# Mutating a nanobody against a bacterial PTS IIB subunit

The starting design was a 126-residue nanobody (VHH), set against a largely helical face of the lactose/cellobiose-specific IIB subunit of a bacterial phosphotransferase system (PTS).

Target sequence: MIKILLACNAGMSTSLLVNKMKKVAAEHKLEADIKAVPEIQAPSHFNDINILLLGPQIKFLENKMIELADGRFPVVTINTQKYGMMDGLGVLKDAILAIKEFKKANAQ

Starting binder: EVQLVESGGGLVQAGGSLRLFCAASGFTFSKTLMAWLRQAPGKRREWVADISSDGFPLYADSVKDRFTISRDNAKNTVSLQMNSLKPEDTAIYFCARTKPPNPLLLAVDESDFDYWGQGTQVTVSS

Computed backbone of the complex, before any changes:
Amino acid sequence: MIKILLACNAGMSTSLLVNKMKKVAAEHKLEADIKAVPEIQAPSHFNDINILLLGPQIKFLENKMIELADGRFPVVTINTQKYGMMDGLGVLKDAILAIKEFKKANAQ
Amino acid sequence: EVQLVESGGGLVQAGGSLRLFCAASGFTFSKTLMAWLRQAPGKRREWVADISSDGFPLYADSVKDRFTISRDNAKNTVSLQMNSLKPEDTAIYFCARTKPPNPLLLAVDESDFDYWGQGTQVTVSS
């Protein structure tokens, strides 16, 4: 089960993007747990996720989130065009690839 | 007796193309994530591409847009179309299946796979 957390700023809706990502995962029988929280709530999940995705509007928090993640998982800001287009397939593929490249880099 | 047999390797000039094939037997291929790994001289086997049971492909950054993985569940085969080959693609290429229980999308190094074939050599000359 791959656990994907999206963080966004308060008042922004990511529910459509999350639903599109879940649909793609279900269509391809990919075992993924995908949820979104406001950025202030994200650190409470850091013991239970494989990747943190940041909405483009909070990219300025990326370095802080990487520091808080403390090497446990990758922190990646969602591509602005894919976010705006609600490209669930593209965002899901980017997330999975980031997890695999992270594991590859740490599999020494 | 799980068997994976790779073929299609050879010598090719840079910029050229090759297509690798893998024939699989001894397990439920249609329910199994399959992958291609490669091992360059003096290096560990590294993940190149994988494909889910229903045909969802993923690629390492180094081969994205140049390689295409596909599968035929009726024939129990996986193939790897390799275009725009570079000398750095020179390696022994292995077809592999993921180790159960399968963390399907987290399999990236040889410890995540339980069976692979003897490999097929790909050599790209400059």

All structures and binding changes were computed, not measured. Numbering is sequential along each chain and follows no antibody scheme.

In the binder's CDR2 loop, F56 lay against target H28, L30, L89 and K93, and L58 against target I96. In CDR3, L105 and L106 covered target I2, L30, I96 and I99, while framework W47 rested on target L97 and K100. Binder D50, D112 and E46 formed salt bridges with target K100, K103 and K104, respectively. Each variant was built on the best design so far, called the parent.

## CDR2 and CDR3 around target H28 and I2

D54K and F56I in the binder gave a variant predicted to bind more poorly than the parent. It could not be placed reliably on the target, so its contacts were unknown. D54 had hydrogen-bonded to target H28. Losing the neighbouring F56 ring, or adding positive charge near a lysine-rich face, may have been responsible.

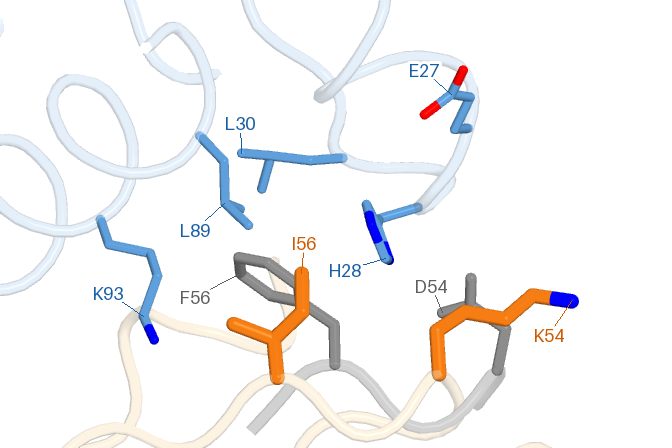
F56I and D54K by target H28, L30, L89 and K93, with old side chains gray, new ones orange and target residues blue. The close-ups each come from a single predicted structure, whose polar contacts are dashed; the text goes by what most predictions agree on, which may be fewer bonds.

L105Y with L106R was predicted to be unfavorable for binding. Both leucines had touched target I2 and nearby nonpolar residues, and no dependable binding mode emerged without them. A hydroxyl and a charge plausibly suited that patch badly. The pair was dropped.

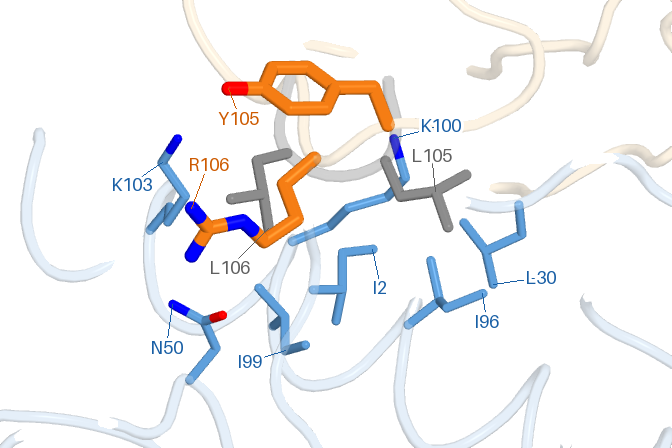
L105Y and L106R by target I2, L30, I96 and I99.

As for D54A, the binder ended up binding about as well as before in the model. Alanine still touched target H28 but lost the hydrogen bond, and the salt bridge from binder E46 to target K104 also disappeared. Neither bond therefore seemed essential. The parent stayed unchanged.

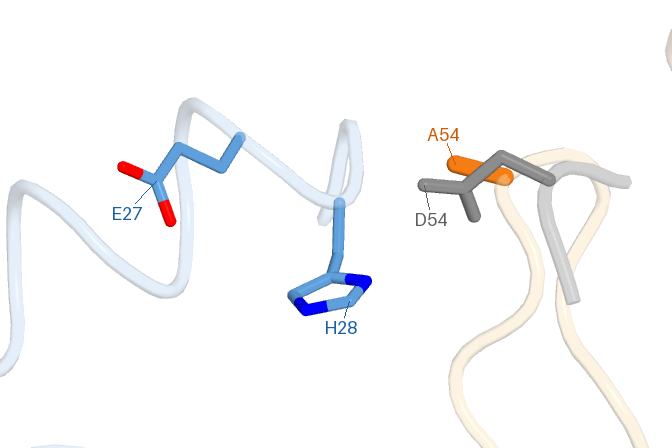
D54A beside target E27 and H28.

D54Q, F56W, L105Y and V108W together made a binder expected to be poorer than the parent, and were discarded. No trustworthy placement was found. All four mutations enlarged residues already touching the target, including V108 against target K100 and K103, so crowding was one possible cause.

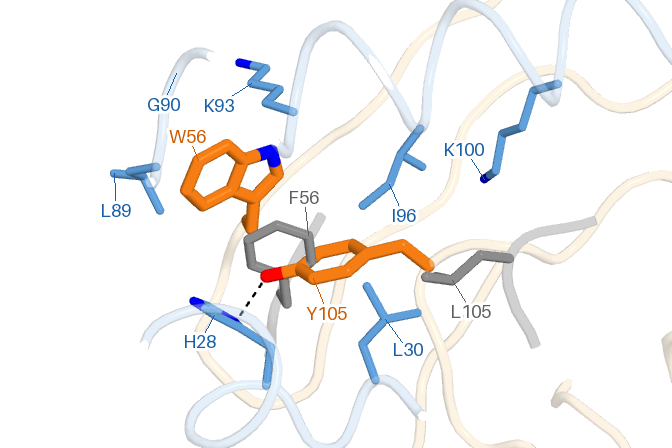
F56W and L105Y by target H28, L30, L89, K93 and I96.

## CDR3 and CDR2 along the target's C-terminal helix

L104F with D109L was predicted to be strongly favorable for binding, and this variant became the parent. L104 had made no lasting contact, whereas F104 reached target L30. D109 had only grazed target A107, whereas L109 lay along target K103, K104 and A107. Lysine's long hydrocarbon stem can support a leucine, and the added packing apparently outweighed the loss of the binder's E46 salt bridge and D54 hydrogen bond. A like-charge approach between binder D61 and target E101 also vanished.

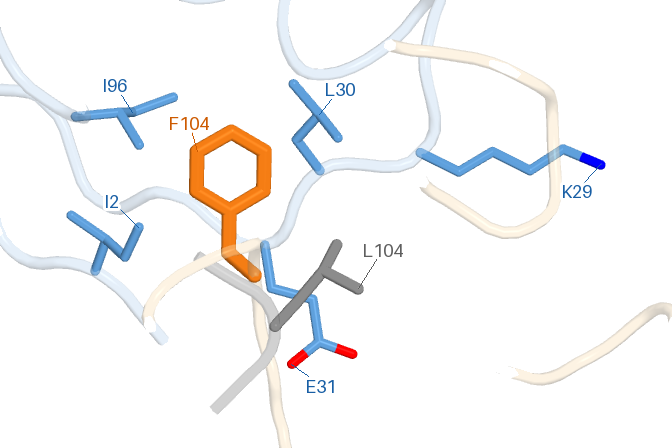
L104F by target I2, K29, L30, E31 and I96.

With S52Q, P101E and L105F, the binder ended up with better predicted binding, and all three were carried forward. Q52 hydrogen-bonded to the backbone of target H28, which the shorter serine had not reached. F105 kept the leucine's backbone bond to target K100 and added packing against target I2, L30 and I96. Binder position 101 made no stable contact either way. Elsewhere, D54 regained its bond to target H28 and F104 left target L30.

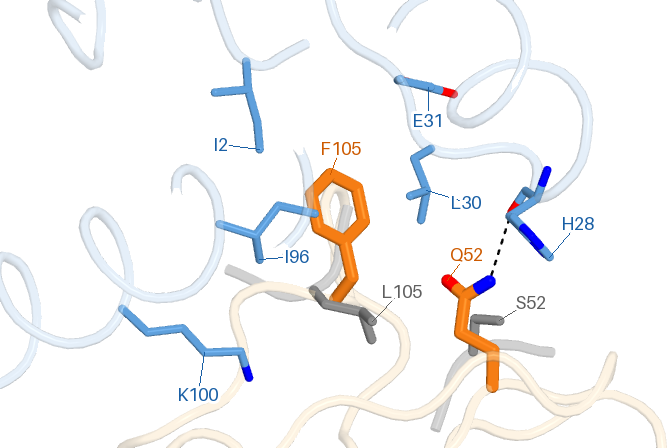
L105F and S52Q by target I2, H28, L30, I96 and K100.

Q52S and F105G in the binder gave poorer modelled binding than the parent, which was retained. Serine lost the bond to target H28, and glycine merely brushed target I96 and K100. F104 returned to target L30, evidently without compensating. This suggested that Q52, F105 or both were contributing.

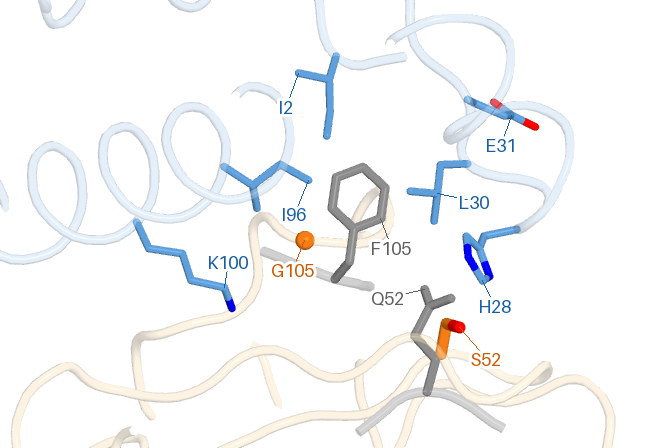
F105G and Q52S by target I2, H28, L30, I96 and K100.

L58H was predicted to be strongly unfavorable for binding and was dropped. Leucine had packed against target K93 and I96, while histidine kept only I96. Binder D54 also lost its packing with target H28, and L109 with target K104. As a lone mutation, it was good evidence that this site preferred an aliphatic side chain to a polar ring.

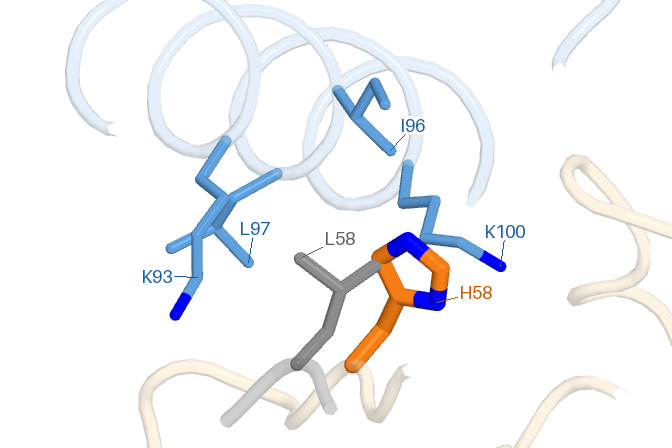
L58H by target K93, I96, L97 and K100.

As for N102I, the binder ended up binding better in the model, and this became the parent. Neither side chain held a target contact, so direct contacts did not explain the gain. The surroundings shifted: F104 settled on target L30 and I96, Q52 exchanged its hydrogen bond for packing on target L30, and F105 gave up target L30 and its backbone bond to target K100. Isoleucine may have favored a different loop shape.

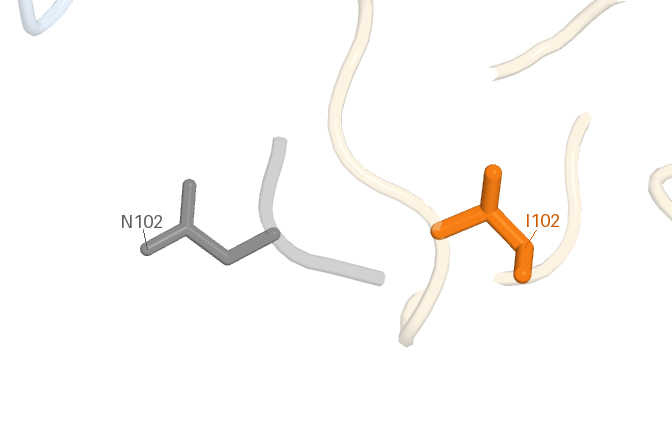
N102I, with the old binder laid onto the new pose and no target residue close enough to draw.

## The binder's aromatic residues around target L30 and I96

F104E, L106E and V108N made a binder predicted to be poorer than the parent, and were not kept. E104 retained a backbone bond to target K100 but lost the ring's packing on target L30 and I96. E106 traded a backbone bond to target K103 for a salt bridge with it, while N108 lost the valine's contact with that lysine. The new charge pair apparently could not repay the lost nonpolar contact.

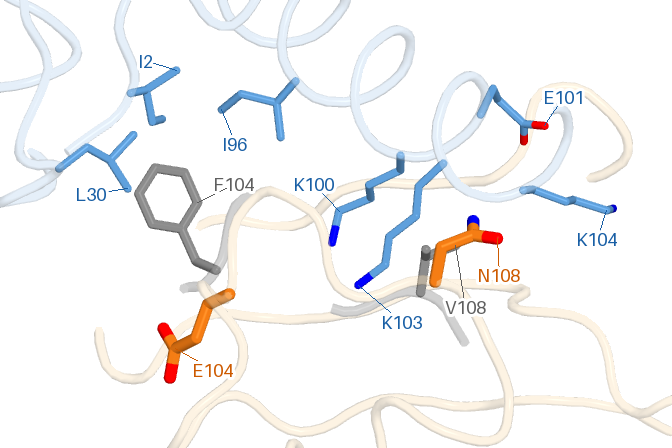
F104E and V108N by target L30, I96, K100 and K103.

The combination of F56W, P57Y, Y59N and F104H was computed to be unfavorable for binding and was set aside. W56 extended the phenylalanine's footprint to target V24, L92 and I96, and Y57 gained a backbone bond to target K93. N59, like the tyrosine, only skimmed target L97. However, H104 held none of the F104 contacts, F105 lost target M1 and I99, and binder D61 again neared the like-charged target E101. The CDR3 losses may have outweighed the broader CDR2 contact.

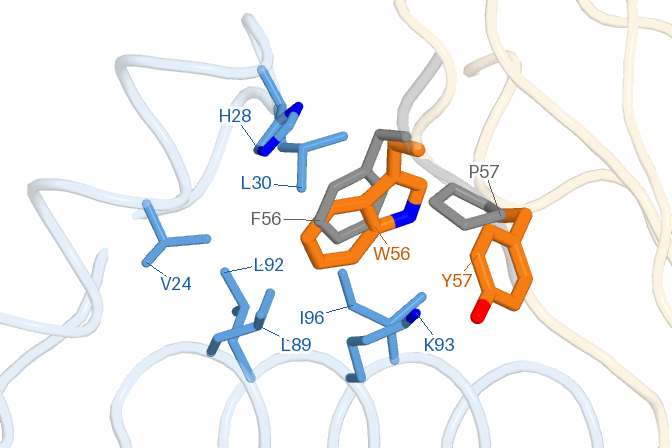
F56W and P57Y by target V24, H28, L89, L92, K93 and I96.

With F56Y, F104V, F105W and L106Q, the binder ended up with far worse predicted binding, so the parent stood. Y56 kept target H28 and L89 but lost L30 and K93. V104 and Q106 kept their backbone bonds while losing their packing. W105 added target I96, seemingly too little to offset thinner contact in both loops.

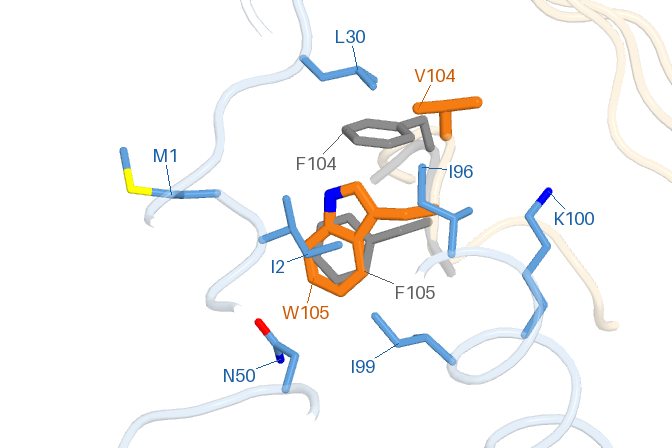
F105W and F104V by target M1, I2, L30, N50, I96 and I99.

S30T, F104L and L109D in the binder gave far poorer expected binding than the parent, and were discarded. Binder position 30 remained out of steady contact, and the other mutations restored starting residues. L104 only grazed target I2, K29 and L30, and D109 scarcely met target K103, K104 and A107, forming no salt bridge despite the lysines. This mirrored the earlier gain from that pair without separating their shares.

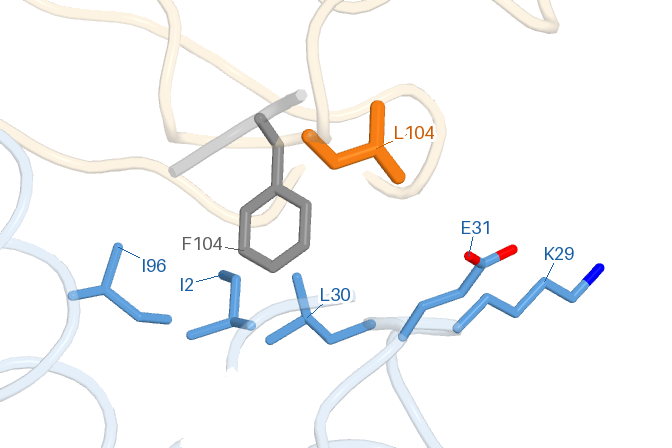
F104L by target I2, K29, L30, E31 and I96.

F104T alone was predicted to be unfavorable for binding and was dropped. Threonine lost both the packing on target L30 and I96 and the backbone bond to target K100. F105 took up the vacated patch but let go of target M1 and I99. This isolated a contribution from F104 and suggested that one ring could not cover both sites.

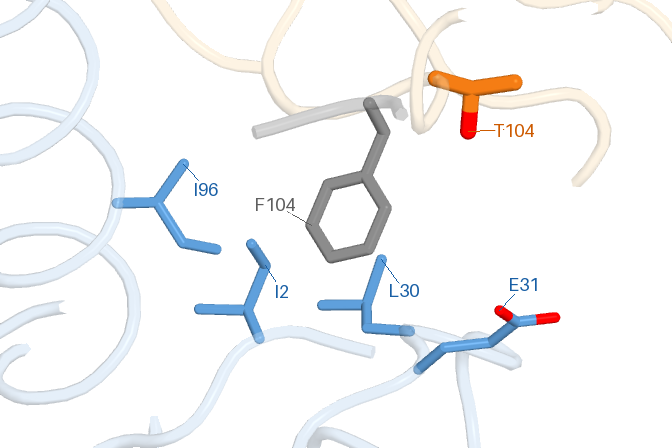
F104T by target I2, L30, E31 and I96.

## CDR1, CDR2 and the rim of the interface

As for K31S, T32Y, S53P and D54Y, the binder ended up binding better in the model, and all four entered the parent. Binder positions 31, 32 and 53 had no persistent contact before or after. Y54 kept the packing on target H28, now with a backbone hydrogen bond, and extended to target K29. Nearby, F56 gained target L92 and I96. The broader tyrosine offered a plausible explanation, though the other mutations could have helped by shaping the loops.

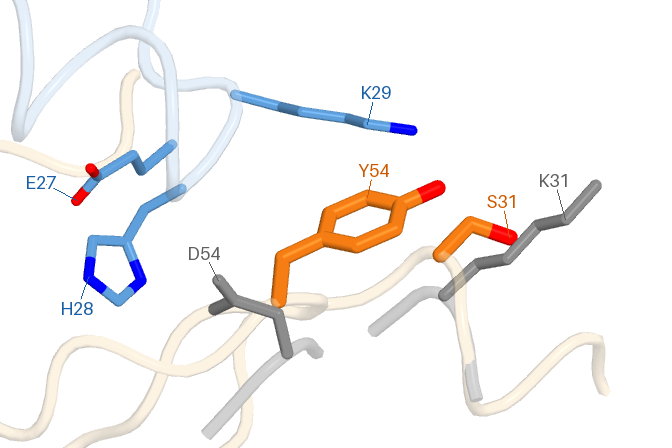
D54Y and K31S, with target E27, H28 and K29.

F56Y, P57V and D112N made a binder predicted to be far poorer than the parent, and were not kept. The variant found no reliable position on the target. In the parent, F56 had filled a largely nonpolar site, P57 had made a backbone bond to target K93, and D112 had paired with target K103. Burying a hydroxyl, loosening the loop or removing the salt bridge could each have contributed.

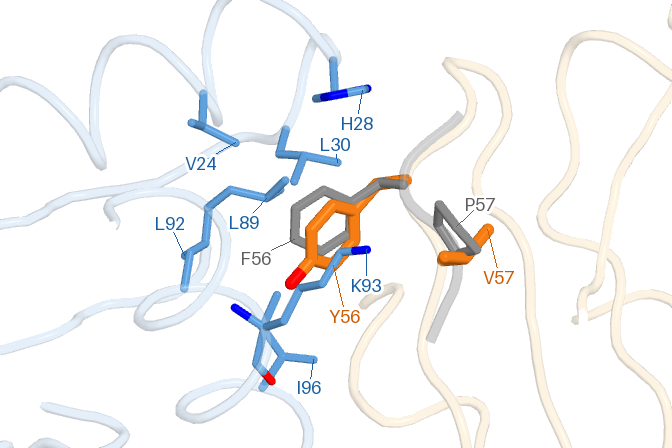
F56Y and P57V, with the variant laid onto the earlier design's pose, by target V24, H28, L30, L89, L92, K93 and I96.

## The whole interface

The best design carried K31S, T32Y, S52Q, S53P, D54Y, P101E, N102I, L104F, L105F and D109L. Its interface was modelled with confidence, and it was predicted to bind far better than the start.

Final binder: EVQLVESGGGLVQAGGSLRLFCAASGFTFSSYLMAWLRQAPGKRREWVADIQPYGFPLYADSVKDRFTISRDNAKNTVSLQMNSLKPEDTAIYFCARTKPEIPFFLAVLESDFDYWGQGTQVTVSS

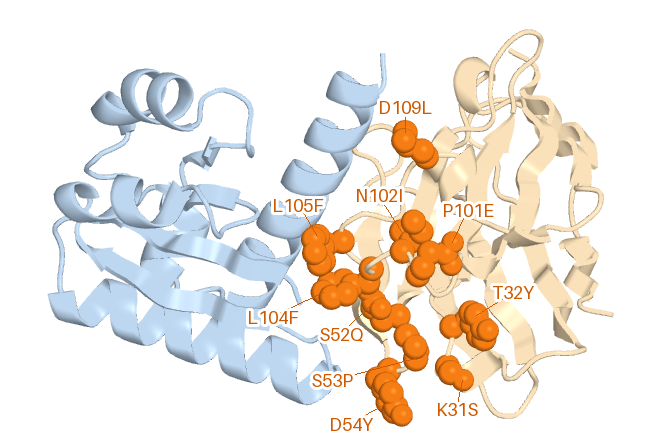
The final complex, with the target pale blue, the binder pale orange and side chains that differ from the start as orange spheres.

The predictions favored nonpolar coverage from both CDR2 and CDR3. In CDR2, that meant phenylalanine at 56, against target V24, L30, L89, L92 and I96, and leucine at 58, along target K93, I96 and L97. In CDR3, it meant phenylalanines at 104 and 105 over target M1, I2, I96 and I99, with aliphatic residues at 106, 108 and 109 along the target's lysines. Single mutations supported L58, F104 and the non-contacting I102 most directly, while the other preferences rested on combined changes.

Polar contacts framed this packing: salt bridges from binder D50 and D112 to target K100 and K103, and CDR3 backbone bonds to the same lysines. Binder position 54 was more permissive, tolerating alanine and carrying tyrosine in an improved variant.

The predictions argued against histidine at binder position 58, small or polar residues at 104, and exchanging nonpolar packing for acids simply because target lysines lay nearby. Extra bulk was no guarantee either, since every variant that replaced binder F56, even with a larger ring, was predicted to bind worse, although each carried other mutations too.